Designing a nanobody against a Streptomyces anti-sigma factor antagonist

The target is an anti-sigma factor antagonist from Streptomyces, possibly a single domain of the full protein. Its binding site is formed by two helical stretches and the loops beside them. The structures and binding effects described here all come from computation, and none has been measured in a laboratory.

Target sequence: MSPSYAHAHTYRTRTCTVVEFHGEVDLDGIVEIGRQLDLATAPAAPAVVIDLSPATFVDCSGLSLLCRARRRVGERGGRLRLVCADRRVLRTLRASGLIDAFAPVPTVGEALGGLGPES

Starting nanobody: QVQLQESGGGLVQAGGSLRLSCAASGNISNIFLMGWYRQAPGKEREFVAGIVIGDLITYADSVKGRFTISRDNAKNTVYLQMNSLKPEDTAVYYCAVLFPGTTDVGESGLYWGQGTQVTVSS

Numbering runs sequentially along each chain and follows no antibody scheme. In the starting model, the binder's CDR1 meets target C60, L63, S64, S96 and L98, while CDR2 lies against S64, G97 and L98. CDR3 spans target F57 to S61 and R91 to A95, and framework residues add contacts from A95 to G97. Each round tests a swap in the binder against the parent sequence, meaning the best design so far.

Round 1 tries F32→Y in CDR1, and with it in place the binder is predicted to underperform the parent sequence by a wide margin. The phenylalanine sits against target C60, L63, S64 and L98, whereas the tyrosine variant cannot be placed reliably on the target. This largely nonpolar patch may have no room or partner for an added hydroxyl.

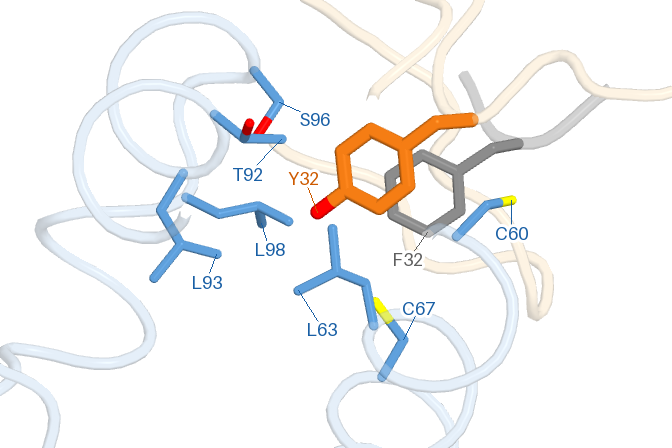
F32→Y near target C60, L63 and L98, with the old side chain in gray, the new one in orange and target residues in blue. Each close-up shows one of several predicted models, with close polar atoms joined by dashes; some don't hold up in repeat predictions, and the text doesn't count them.

In round 2, the computed binding call for T58→N in CDR2 is a loss. Threonine rests on target G97, but asparagine only grazes G97 and L98, and binder F32 loses touch with target L98. The more polar side chain seems to give up close contact without replacing it.

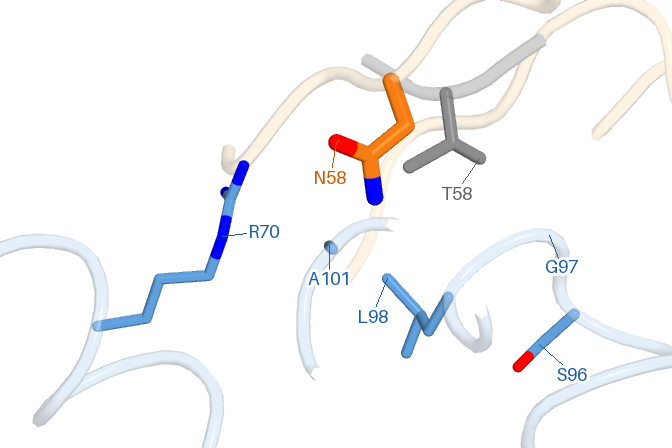
T58→N with target S96, G97 and L98.

Predicted binding strength for round 3's F32→L variant is far lower than for the parent sequence. The model gives no dependable arrangement for the complex. Leucine is hydrophobic too, so the patch around target C60 and L63 probably also needs the size or flat shape of the ring.

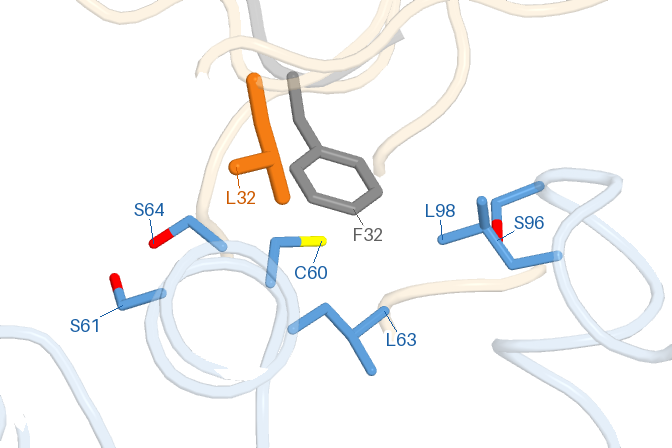
F32→L with target C60, L63, S64 and L98.

With round 4's L98→I in CDR3, the binder is predicted to outperform the parent sequence by a wide margin. Leucine brushes target S96, and isoleucine brushes both S96 and C60. Such light contacts do not explain the result, though branching nearer the backbone might steady the loop. I98 is carried forward.

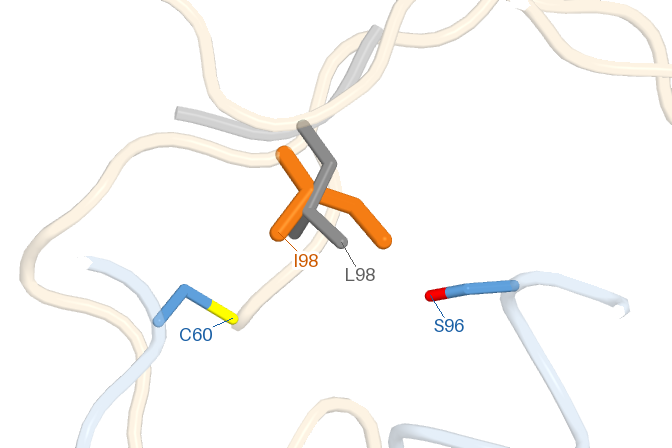
Binder L98→I with target C60 and S96.

In round 5, the computed call for G101→K in CDR3 is no change. Both residues make only glancing contact with target D59, and the lysine forms no salt bridge despite the opposite charge. G101 stays.

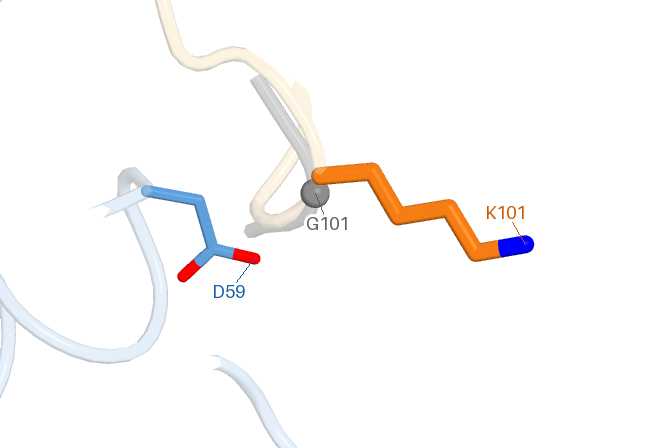
G101→K with target D59.

Round 6 tests P100→L in CDR3, and predicted binding is stronger than for the parent sequence. Like proline, leucine lies against target S61 and makes backbone-to-backbone hydrogen bonds with C60 and S61. Elsewhere, binder V105 loses contact with target A95. The contacts do not account for the gain, which may come from freeing the backbone of proline's constraint. L100 joins I98 in the parent sequence.

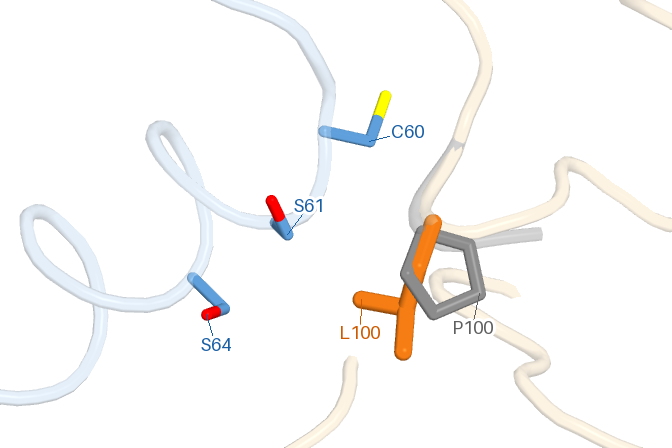
P100→L with target C60, S61 and S64.

With T102→R in CDR3, the round 7 binder is expected to fall far short of the parent sequence. Arginine forms salt bridges with target E24 and D26 and touches F57, but the backbone hydrogen bond to C60 disappears. Binder L100 also loses its packing against target S61, and binder D104 comes away from target R88, while CDR2 contacts rearrange. Reaching the acidic residues appears to unseat CDR3 at a cost the new charge pairs cannot repay.

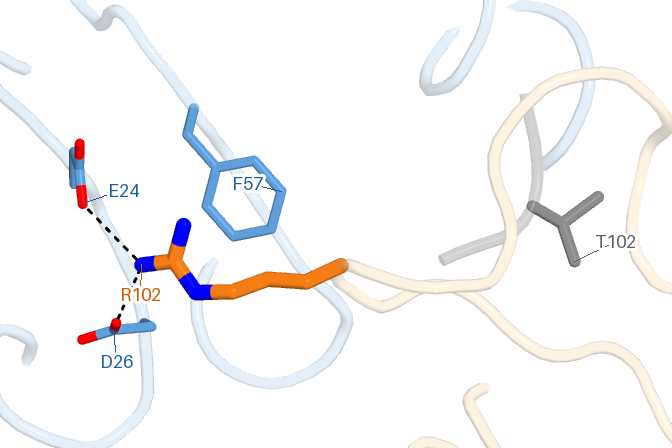
T102→R with target E24, D26 and F57, the old binder overlaid on the new pose.

Round 8 repeats F32→L, now alongside I98 and L100, and the computed call is a large loss. In this background phenylalanine contacts target C60, L63, S64, C67 and L98. Leucine keeps only C60 and S64, although binder T102 gains contact with target C60. The smaller side chain apparently leaves the hydrophobic patch underfilled.

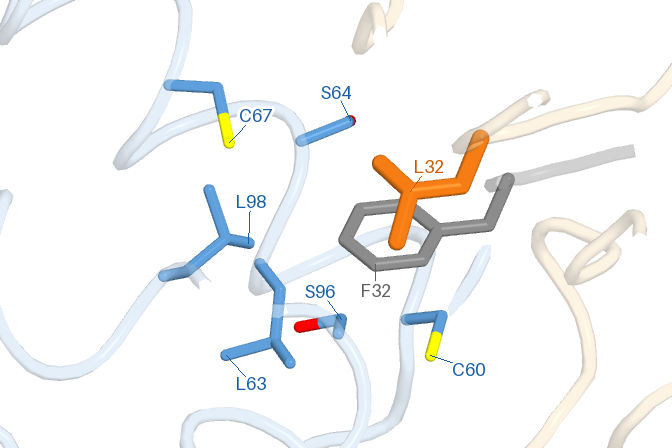
F32→L with target C60, L63, S64, C67 and L98.

Predicted binding for round 9's V105→N variant, in CDR3, is weaker than for the parent sequence. Valine nestles against target R91 and T92, with a backbone hydrogen bond to T92, while asparagine merely skims T92. Binder T58 also loses its hydrogen bond to the target S96 backbone. A compact nonpolar group likely fits this helix surface better than an amide.

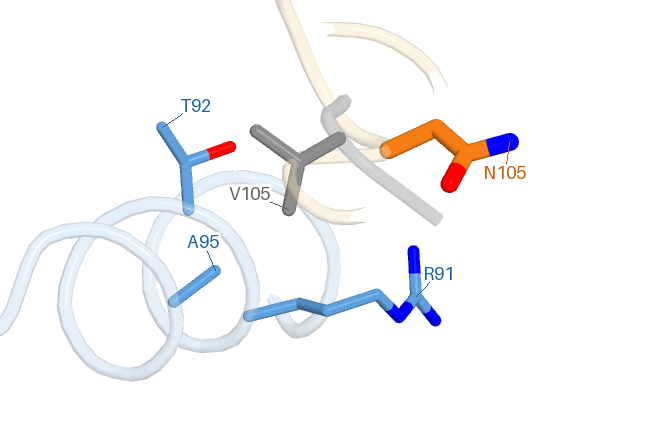
V105→N with target R91, T92 and A95.

With T103→P in CDR3, the round 10 binder is predicted to match the parent sequence. Proline keeps threonine's contact with target F57 but not with D59, and binder T58 picks up target L98. The threonine hydroxyl seems dispensable, but without a gain T103 stays.

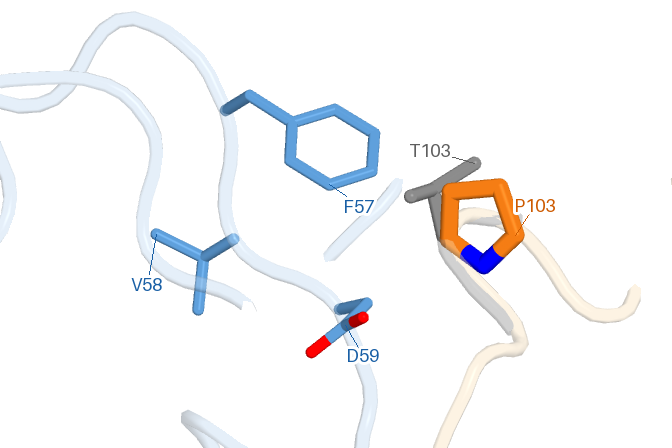
T103→P with target F57, V58 and D59.

In round 11, the computed call for T58→Y is no change. Threonine's hydrogen bond to the target S96 backbone and its contact with G97 give way to a ring lying against target L98 and A101. Binder V52, L56 and I98 gain contacts with target C67, R71 and S96, respectively. Unlike asparagine, tyrosine seems to make up for what it loses, though no more than that, and T58 stays.

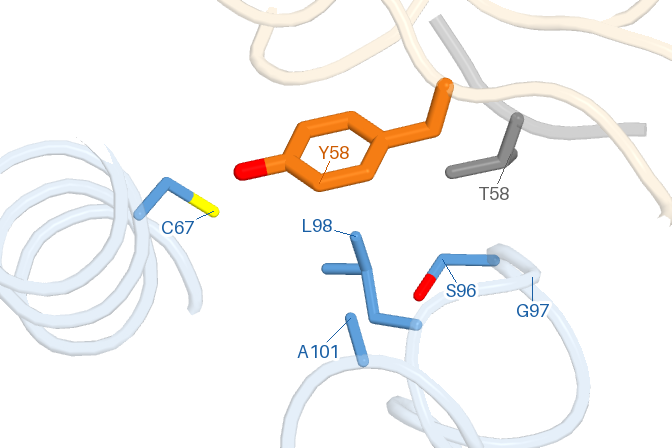
T58→Y with target S96, G97, L98 and A101.

Predicted binding for round 12's I53→M variant, in CDR2, is level with the parent sequence. Isoleucine leans on target S64, which methionine hardly reaches, suggesting that this contact contributes little. I53 is kept.

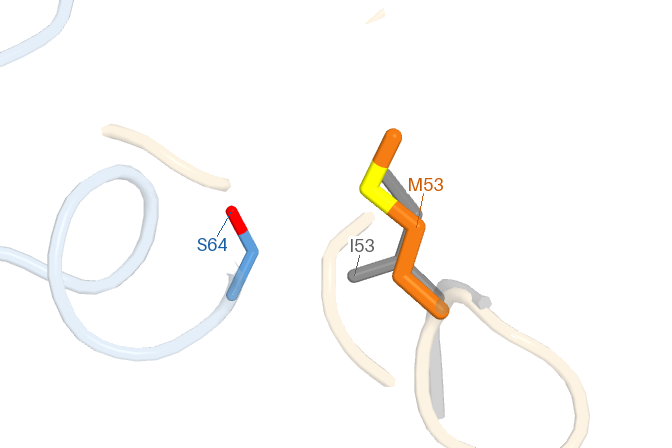
I53→M with target S64.

With L33→G in CDR1, the round 13 binder is expected to do much worse than the parent sequence. Leucine covers target S96, whereas glycine makes no lasting contact and the binder shifts position. Binder F32 leaves target C60 and meets T92, and the hydrogen bonds from binder T58 to target S96 and binder L100 to target C60 break. New contacts with target R70 and A95 do not compensate. L33 probably props the surrounding interface in place.

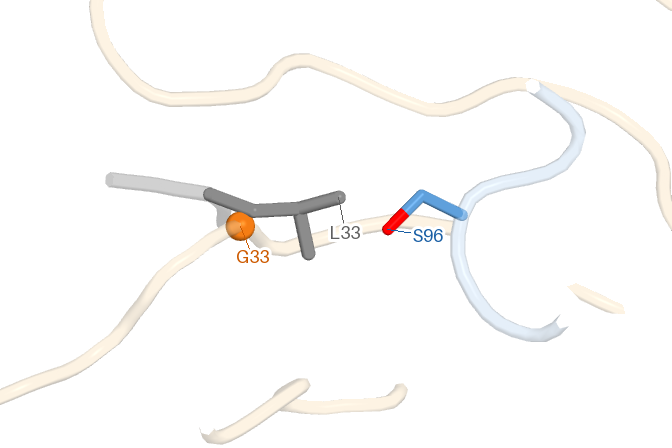
L33→G with target S96.

In round 14, the computed call for F32→M is a large loss. Methionine retains only target C60 from the patch that phenylalanine covers. Binder T58 loses its hydrogen bond to target S96, while other residues gain contacts with target C60, C67 and R70. A flexible chain seems no better than leucine at replacing the ring.

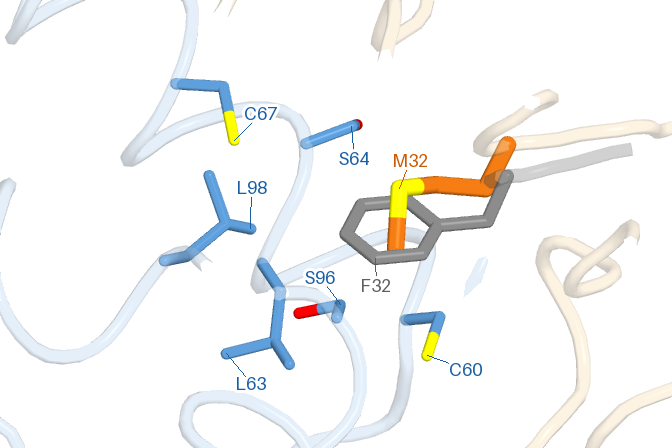
F32→M with target C60, L63, S64, C67 and L98.

Round 15 tests L56→F in CDR2, and predicted binding is stronger than for the parent sequence. Leucine contacts target L98, and phenylalanine extends this to C67 and R70. Binder V52 also reaches target C67, while binder I53 leaves target S64. Binder T58 moves its hydrogen bond from the target S96 backbone to that of G97 and gains target L98. The broader ring plausibly covers more nonpolar surface, including the stem of R70. F56 is kept.

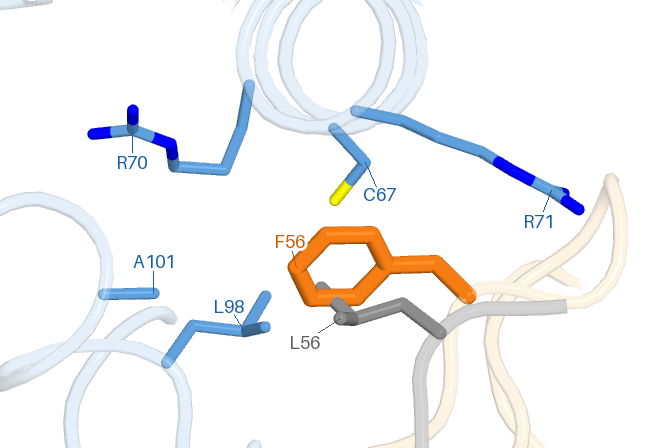
L56→F with target C67, R70, R71 and L98.

The best design overall carries L56→F + L98→I + P100→L. Its interface is modelled with confidence, and it is predicted to bind far better than the starting nanobody.

Final sequence: QVQLQESGGGLVQAGGSLRLSCAASGNISNIFLMGWYRQAPGKEREFVAGIVIGDFITYADSVKGRFTISRDNAKNTVYLQMNSLKPEDTAVYYCAVIFLGTTDVGESGLYWGQGTQVTVSS

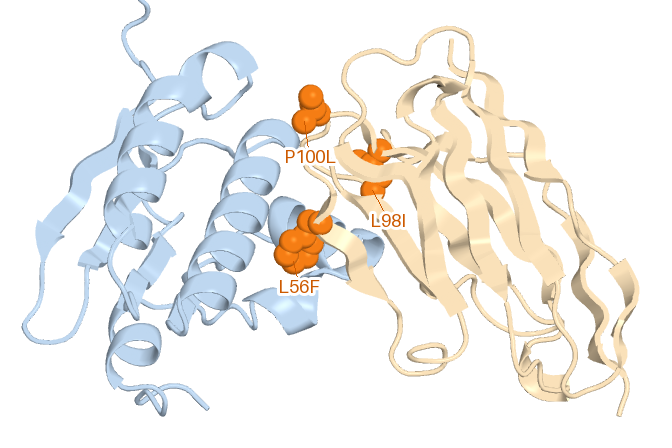
The whole final complex, with the target in pale blue, the binder in pale orange and side chains that differ from the start as orange spheres.

For this target, the predictions favor hydrophobic coverage of the surface around C60, L63, C67 and L98. On the binder, that means phenylalanine at 32, leucine at 33 against target S96, and phenylalanine at 56 reaching target C67 and R70. Position 58 accepts threonine or tyrosine. In CDR3, the models prefer isoleucine at 98, leucine at 100 and valine at 105, with the backbone at 100 and 102 hydrogen-bonded to the target's C60–S61 segment. Binder Y37 hydrogen-bonds to target A95 and binder D104 pairs with target R91, although neither is tested by a swap.

Binder positions 53, 101 and 103 tolerate the swaps tried, with no predicted benefit. The predictions argue against tyrosine, leucine or methionine at 32, glycine at 33, asparagine at 58 or 105, and an arginine at 102 that trades backbone pairing for salt bridges.